The target is 8-oxo-dGTP diphosphatase from Brochothrix.

Target sequence: MLPYTICFLKYKNQILLLNRMKAPWMGNWNGVGGKLEPNETPEACVLREVEEETGIVLEAVSARGEMHWTNFGEANSGMYVYTAELTERPFQTPIATAEGILDFKPLDWILAEANTGVVNNLKPLFESVFTAEPDSRYLAAYEGNKLVQFCKKN

Starting binder sequence: MTLKEIFEEIFQFFKENPEVAKKNGLGEDELNAQRLNMQYYLKEVEKDPSLEDKYIKYLKEFLEQFKKYL

Predicted starting complex, target first:
């Protein structure tokens, strides 16, 4: 059982990201999500965290597998990865929240080589995540905060 | 140092370094949203004053991450 969930909400070519006000990755843009509560399923967790952080009540979410990481912080860990397609823009962004800044960021900005604002596993993850099968596995190997290897195992 | 003082230091940093702000997706609108985030932290500190030093530590770390791009 992995301890975390993450969700990438997509509206057209834009992804709703959170600039976090807490470690890890404070100051960088990442998906919304959080830690599973006791006896909570991963899907229940991601729906709850999305509503808490953004106010969006998702009707559907797509499971995109798991990302596992090594040598990041105290122990190897991972998160359940989800995506959601939004048919309409739910609100104007950027907006302030207790968790940080929410903003819809264009996919080409996220993927740009010069971009220093996104969490470093997003670019390689986004190569396949929006079409990934529910049993997909991603591996992220770190040295400190430096991503030294990223691959999709299946 | 107070919570307001560290927030003002952050805003001054990005005012003086707009290219760092742009490369990190923190343009004028995002920085205005960050100013509103200060209100959330002030309200939380009113409820629990022991949080102030913790929030100042987080905001100092926030600022230090962006100084690496100078």
């Amino acid at each position: 059982m992995l301890p975390y969930t993450i969700c990438f909400l997509k509206y057209k070519n834009q992804i709703l990201l959170l600039n976090r006000m807490k470690a890890p990755w404070m100051g960088n843009w990442n998906g919304v999500g959080g830690k599973l509560e006791p006896n909570e399923t991963p899907e229940a967790c991601v729906l709850r965290e999305v509503e808490e952080e953004t106010g969006i009540v998702l009707e559907a979410v797509s499971a995109r597998g798991e990302m596992h990481w090594t040598n990041f912080g105290e122990a190897n860990s991972g998160m359940y990865v989800y995506t959601a397609e939004l048919t309409e823009r739910p609100f104007q962004t950027p907006i302030a929240t207790a968790e940080g800044i929410l903003d819809f960021k264009p996919l080409d900005w996220i993927l740009a080589e010069a971009n220093t604002g996104v969490v470093n596993n997003l670019k390689p993850l986004f190569e396949s995540v929006f079409t990934a099968e529910p049993d997909s596995r991603y591996l992220a190997a770190y040295e400190g905060n430096k991503l030294v290897q990223f691959c999709k195992k299946n | 140092m107070t919570l307001k003082e560290i927030f003002e230091e952050i805003f001054q940093f990005f005012k003086e370094n707009p290219e760092v702000a742009k490369k990190n997706g923190l343009g004028e609108d995002e920085l205005n949203a960050q100013r509103l985030n200060m209100q959330y932290y002030l309200k939380e500190v009113e409820k629990d004053p022991s949080l102030e030093d913790k929030y100042i530590k987080y905001l100092k770390e926030f600022l230090e991450q962006f100084k690496k791009y100078l």

All structures and binding outcomes described here come from computational prediction, and none has been measured.

## Design 1: Gln34→Phe and Asn37→Gln

Both mutations lie in helix 3 of the starting binder, which serves as the initial template. Gln34 packs against target Met21 and Ile101, while Asn37 touches target Ala96 and Gly100 and hydrogen-bonds to the Thr97 backbone.

The design ranks higher and becomes the template. Phe34 keeps the same partners, and Gln37 lies against target Met21 and Gly100 without the hydrogen bond. An aromatic ring plausibly suits this nonpolar patch better than an amide, although the two mutations cannot be credited separately.

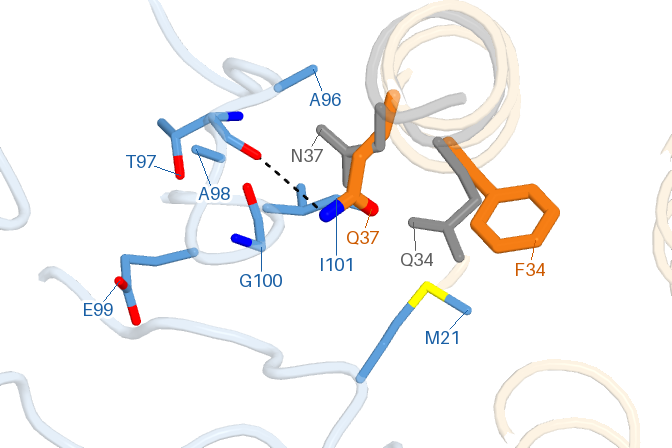
Gln34→Phe and Asn37→Gln near target Met21 and Ala96 to Ile101, with old side chains in gray, new ones in orange and target residues in blue. The close-ups each come from a single predicted structure, whose polar contacts are dashed; a bond that most other predictions lack is treated as absent in the text.

## Design 2: Tyr58→Asn

In the template, Tyr58 of binder helix 4 only grazes target Met21 and Met26.

The mutation is predicted to strengthen binding and is carried forward. Asn58 is equally peripheral; elsewhere, binder Ala33 gains contact with target Ile95, and binder Tyr41 loses its packing on target Met21. Removing a bulky ring may let the helices settle differently, but the contacts offer no clear explanation.

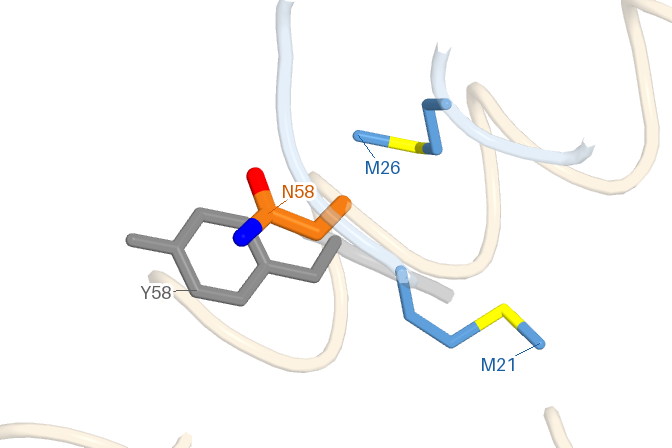
Tyr58→Asn beside target Met21 and Met26.

## Design 3: Tyr41→Phe

This mutation removes the hydroxyl from a helix 3 residue that now makes only glancing contact with target Met21.

The ranking is essentially unchanged, so the template stays. Phe41 packs on that methionine, while binder Asn24 loses a hydrogen bond to the backbone of target Gly117. The hydroxyl appears dispensable, and the added packing brings no net benefit.

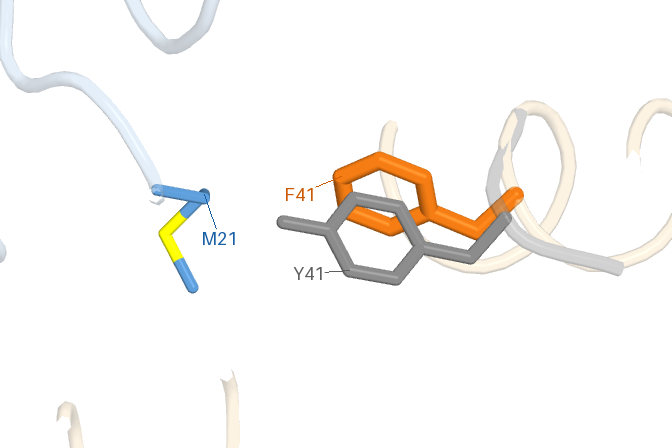
Tyr41→Phe next to target Met21.

## Design 4: Tyr41→Phe and Phe66→Tyr

Tyr41, at the edge of target Met21, is mutated together with Phe66, a helix 4 residue resting on target Gly27.

The pair ranks about level with the template and is not kept. Phe41 again packs on target Met21, and Tyr66 retains the Gly27 contact while adding a hydrogen bond to its backbone. Either ring seems able to cover this glycine, with no evident reward for the extra bond.

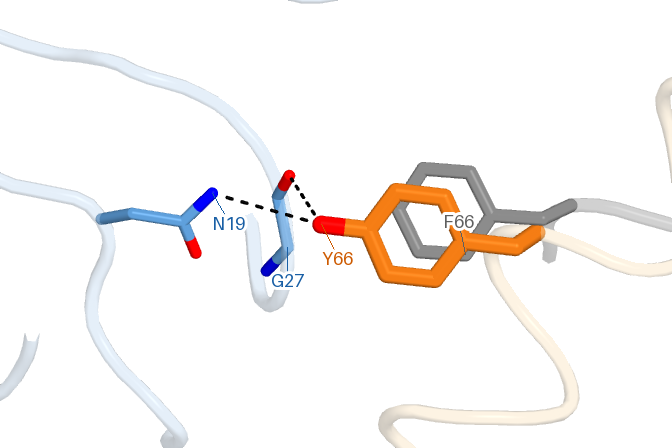
Phe66→Tyr with target Asn19 and Gly27.

## Design 5: Asp29→Glu

Asp29, early in binder helix 3, packs against target Pro94. The mutation lengthens the side chain and preserves its charge.

Predicted binding is much the same, and Asp29 stays. Glu29 touches the same proline, while binder Asn24 loses its bond to the target Gly117 backbone. The extra reach apparently finds no new partner.

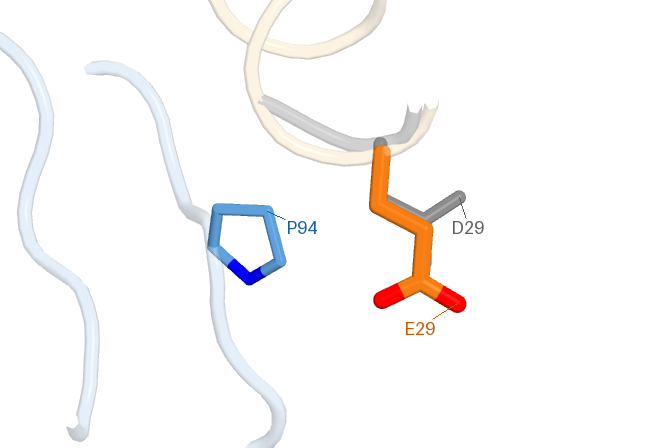
Asp29→Glu beside target Pro94.

## Design 6: Asn24→Arg

Asn24, in binder helix 2, packs on target Thr116 and Gly117 and hydrogen-bonds to Thr116 and the Gly117 backbone. Its own backbone bonds to target Trp29.

This design ranks lower and is dropped. Arg24 keeps the packing and the Trp29 bond, but its side chain bonds instead to the backbones of target Gly27 and Thr116. Binder Phe66 also loses contact with target Gly27. A short amide probably fits this loop better than a long, charged side chain that disturbs its neighbors.

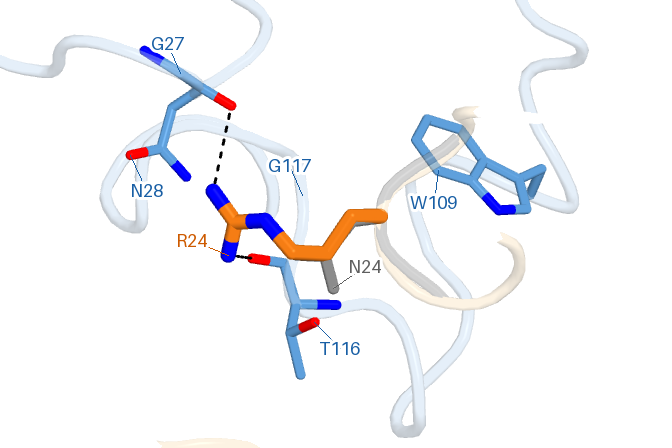
Asn24→Arg among target Gly27, Asn28, Trp109, Thr116 and Gly117.

## Design 7: Gly25→Met and Phe66→Ser

Gly25 lies in the loop between binder helices 2 and 3, where its backbone hydrogen-bonds to target Lys105. Phe66 covers target Gly27.

The combination ranks far lower and is discarded. No reliable bound arrangement emerges, so new contacts cannot be assigned. Methionine may crowd the loop, and serine gives up the ring's packing surface, but this design does not separate those effects.

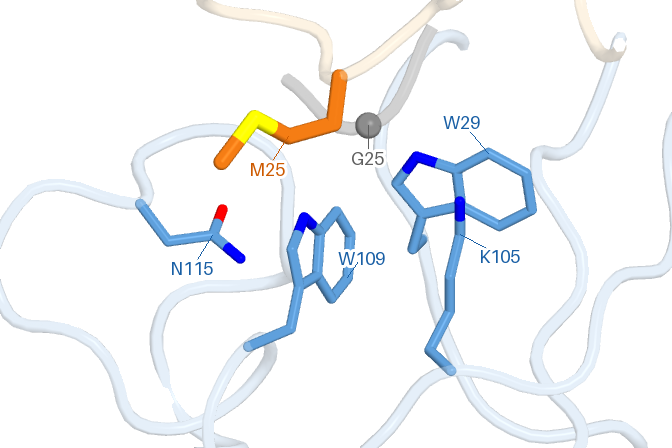
Gly25→Met with target Trp29, Lys105, Trp109 and Asn115.

## Design 8: Tyr40→Val

Tyr40 extends from binder helix 3 to pack on target Ala98.

The ranking hardly moves, and the template is retained. Val40 makes no persistent contact with the target, and binder Ala33 loses its contact with target Ile95. The tyrosine ring therefore seems to contribute little overall.

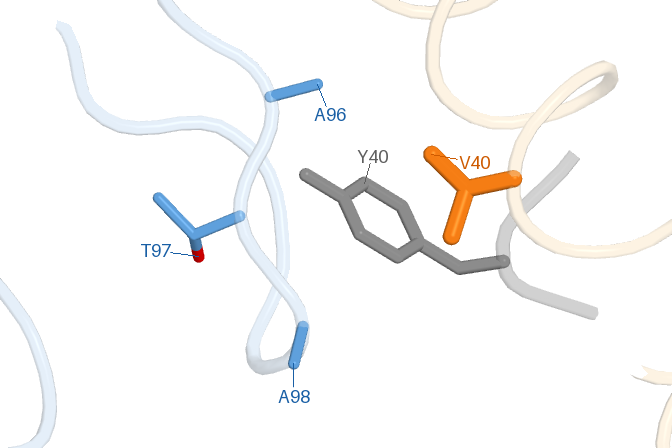
Tyr40→Val near target Ala96, Thr97 and Ala98.

## Design 9: Ala33→Phe

Ala33, in binder helix 3, sits against target Pro94, Ile95 and Ile101.

The mutation is predicted to weaken binding severely and is rejected. The model cannot place the binder with confidence. Although the surroundings are nonpolar, a methyl group already reaches them, so a phenyl ring probably has no room.

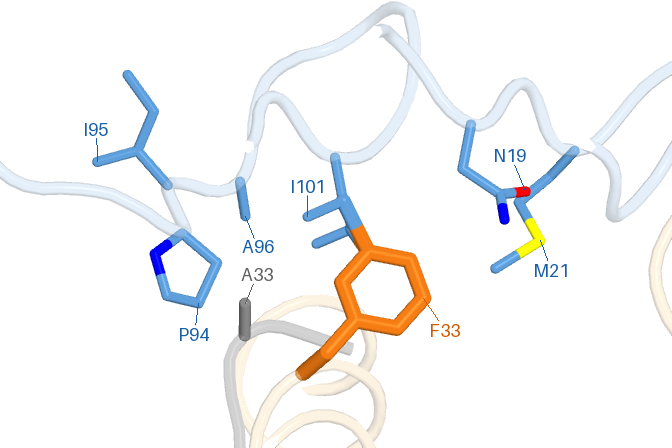
Ala33→Phe with target Asn19, Met21, Pro94, Ile95, Ala96 and Ile101.

## Design 10: Gly25→Trp and Asn58→Arg

Gly25 provides the backbone hydrogen bond to target Lys105, whereas Asn58 lightly brushes target Met21 and Met26.

Together the mutations rank lower, and neither is kept. Trp25 packs on target Trp109, Ala114 and Asn115, but the Lys105 bond disappears, as do the bonds from the binder Lys23 backbone to target Thr116 and Gly117 and from binder Asn24 to Thr116. Arg58 bonds to the target Ala98 backbone but approaches the similarly charged target Lys22. The binder seems to shift at the expense of its hydrogen bonds, and either mutation could contribute.

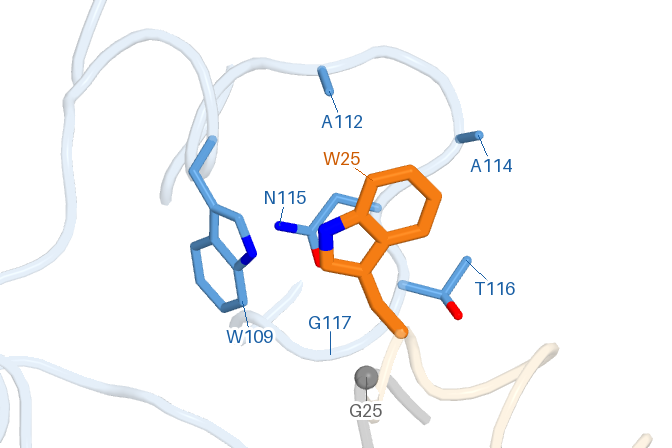
Gly25→Trp near target Trp109, Ala112 and Ala114 to Gly117, with the old binder superimposed on the new pose.

## Design 11: Phe66→Leu

Here the helix 4 ring that rests on target Gly27 is exchanged for a smaller aliphatic group.

Binding is predicted to weaken, so Phe66 stays. Leu66 has no steady partner on the target, and among other rearrangements binder Asn24 loses its packing on target Thr116 and its bond to Gly117. Hydrophobicity alone appears insufficient: glycine leaves its backbone exposed, and a flat ring is well shaped to cover it.

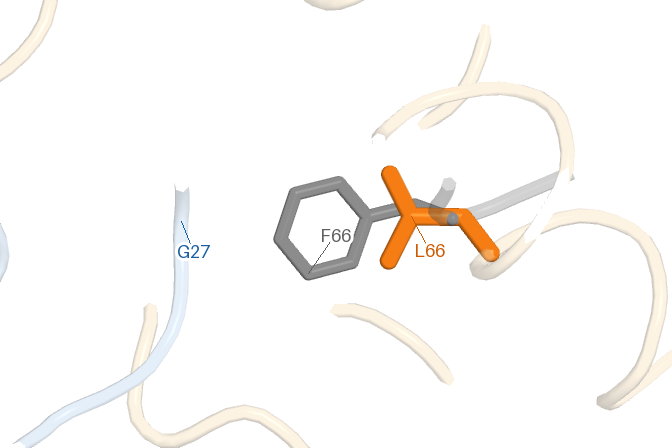
Phe66→Leu beside target Gly27.

## Design 12: Gly25→Leu

The loop glycine whose backbone bonds to target Lys105 is now mutated on its own.

The design falls far below the template and is set aside. No dependable pose is found, which shows that a mutation here alone can disrupt the predicted complex. Considering also the methionine and tryptophan designs, the loop probably needs either glycine's small size or the backbone angles it allows.

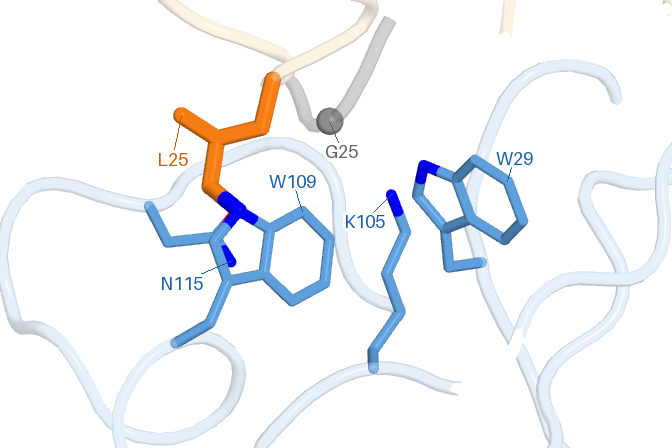
Gly25→Leu with target Trp29, Lys105, Trp109 and Asn115.

## Design 13: Asn24→Arg and Gln37→Asn

Asn24 bonds to target Trp29, Thr116 and Gly117. Gln37, which packs on target Gly100, reverts to the starting residue.

This pair ranks lower and is not adopted. Asn37 packs on target Met21 and Gly100 and bonds to the Thr97 and Gly100 backbones. Arg24 again redirects its bonds to the target Gly27 and Thr116 backbones, and binder Phe66 again leaves Gly27. Since Arg24 alone also ranks lower, it is the likely cause, and the new bonds at position 37 do not make up for it.

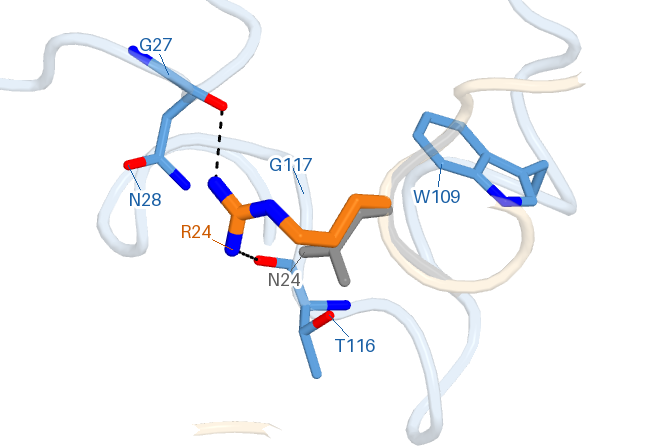
Asn24→Arg with target Gly27, Asn28, Trp109, Thr116 and Gly117.

## Design 14: Glu61→His and Gln65→Trp

Glu61 and Gln65 lie one turn apart on binder helix 4, and both pack against target Met26.

A large loss in predicted binding follows, and the template stands. His61 scarcely reaches the methionine, Trp65 packs on target Asn28 instead, and binder Lys23 loses its backbone bond to target Gly117. Uncovering Met26 is a plausible cause, though the share of each mutation is unknown.

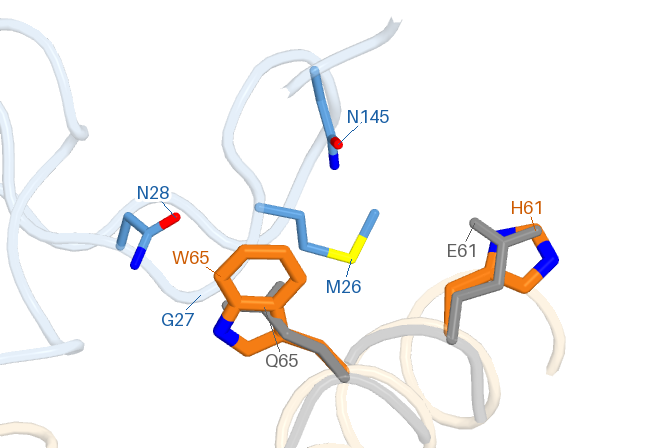
Glu61→His and Gln65→Trp near target Met26, Gly27, Asn28 and Asn145.

## Design 15: Glu30→Val and Phe66→Gln

Glu30, in binder helix 3, packs on target Trp29 and Pro94 and forms a salt bridge with Lys105, although it also lies near the negatively charged Asp103. Phe66 lies on target Gly27.

The template ranks higher than this design and is kept. Val30 touches target Trp29, Pro94 and Ile101, escaping the repulsion but giving up the salt bridge. Gln66 makes no lasting contact, and binder Asn24 trades its bond to the target Thr116 side chain for one to its backbone. Losing the ring at position 66 could suffice, as design 11 suggests, so the salt bridge's value remains uncertain.

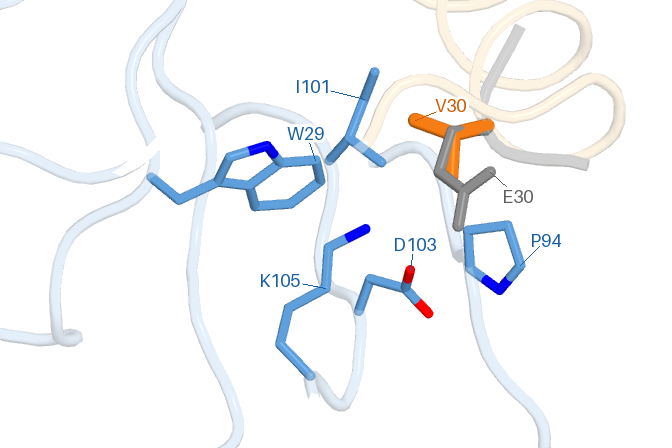
Glu30→Val among target Trp29, Pro94, Ile101, Asp103 and Lys105.

## Design 16: Ala33→Leu

An aliphatic side chain replaces the alanine that meets target Pro94, Ile95 and Ile101.

The design ranks much lower and is discarded. Leu33 keeps those partners and adds target Ala96, while binder Lys23 loses its backbone bond to target Gly117. As with phenylalanine, the extra bulk probably keeps helix 3 from seating closely, even though it touches more of the target.

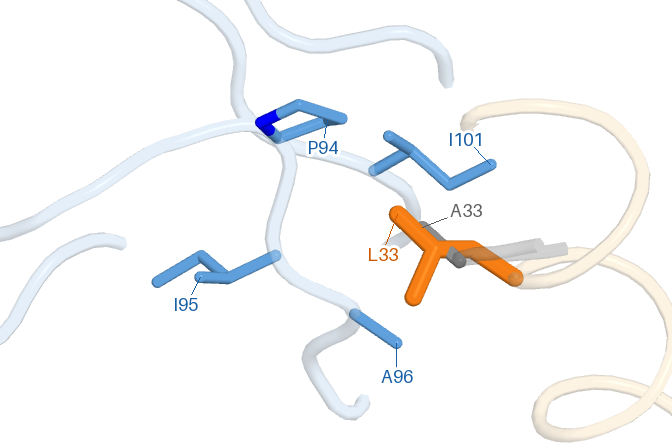
Ala33→Leu against target Pro94, Ile95, Ala96 and Ile101.

## Design 17: Gln37→Met and Phe62→Val

Gln37 packs on target Gly100, and Phe62, in binder helix 4, spans target Met21, Met26 and Gly27.

The mutations are predicted to weaken binding and are not retained. Met37 touches target Met21 and Gly100, while Val62 keeps both methionines but no longer reaches Gly27. Binder Lys23 also loses its backbone bonds to target Thr116 and Gly117. Reduced coverage at position 62 is a reasonable explanation, but the loss of the amide at 37 may matter too.

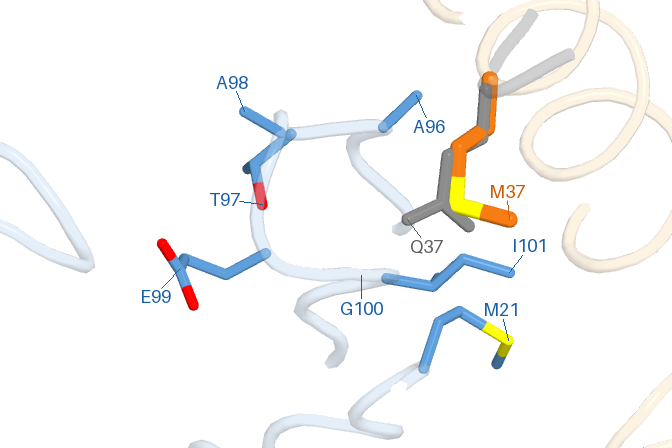
Gln37→Met near target Met21 and Ala96 to Ile101.

## Design 18: Tyr40→Met

The helix 3 tyrosine that contacts target Ala98 is replaced by a flexible, unbranched side chain.

This design ranks higher and becomes the template. Met40 packs on target Thr97 as well as Ala98, and binder Gln37 takes over contact with target Ile101 from binder Phe34. Methionine may follow this surface more closely than the rigid tyrosine, while having the reach that valine lacks.

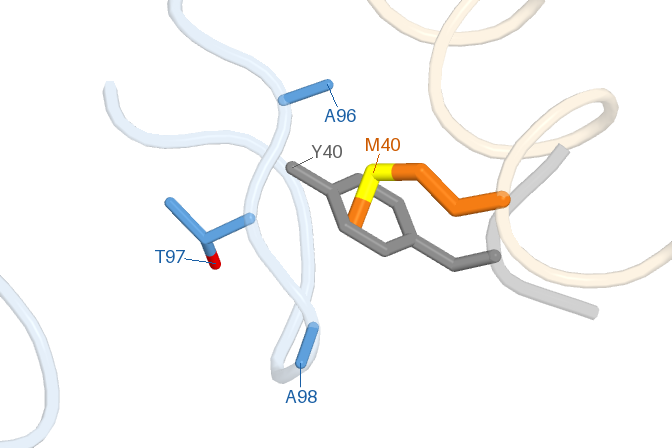
Tyr40→Met beside target Ala96, Thr97 and Ala98.

## The final design and the target's preferences

Design 18 is the best overall, carrying Gln34→Phe, Asn37→Gln, Tyr40→Met and Tyr58→Asn. It ranks far higher than the starting binder, and its interface is predicted with confidence.

Final binder sequence: MTLKEIFEEIFQFFKENPEVAKKNGLGEDELNAFRLQMQMYLKEVEKDPSLEDKYIKNLKEFLEQFKKYL

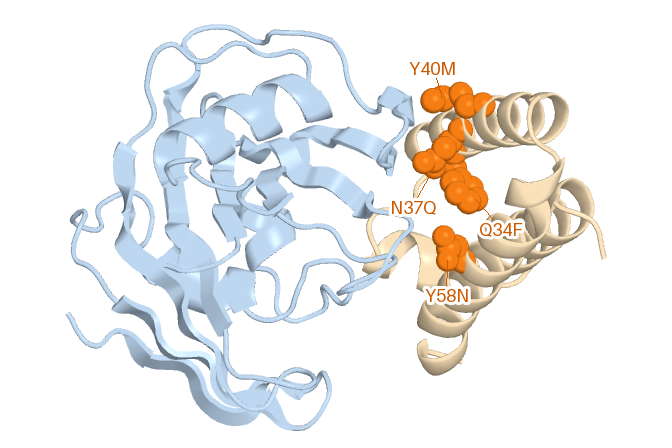
The whole final complex, with the target in pale blue, the binder in pale orange and side chains that differ from the start as orange spheres.

The predictions favor a compact polar segment at binder positions 23 to 25. The Lys23 backbone and the short Asn24 amide bond to the target's Thr116–Gly117 loop, and Gly25 presents its backbone to target Lys105. Arginine at 24 and bulky residues at 25 are disfavored.

Along helix 3, the predictions favor a small residue at 33, where alanine fits against target Pro94 and Ile101, and a flexible methionine at 40 over target Thr97 and Ala98. Phe34 on target Met21 and Gln37, which bonds to the target Thr97 backbone in the final model, are supported as a pair. Glu30 supplies a salt bridge to target Lys105, though it is never tested alone. Positions 29 and 41 tolerate conservative mutations.

On helix 4, the predictions favor an aromatic ring at 66 over target Gly27 and asparagine over tyrosine at 58. Paired mutations suggest, less firmly, keeping Phe62 across target Met21, Met26 and Gly27, and Glu61 and Gln65 near Met26. Above all, the predictions argue against adding bulk at positions 25 and 33, where even new hydrophobic contacts come with weaker predicted binding.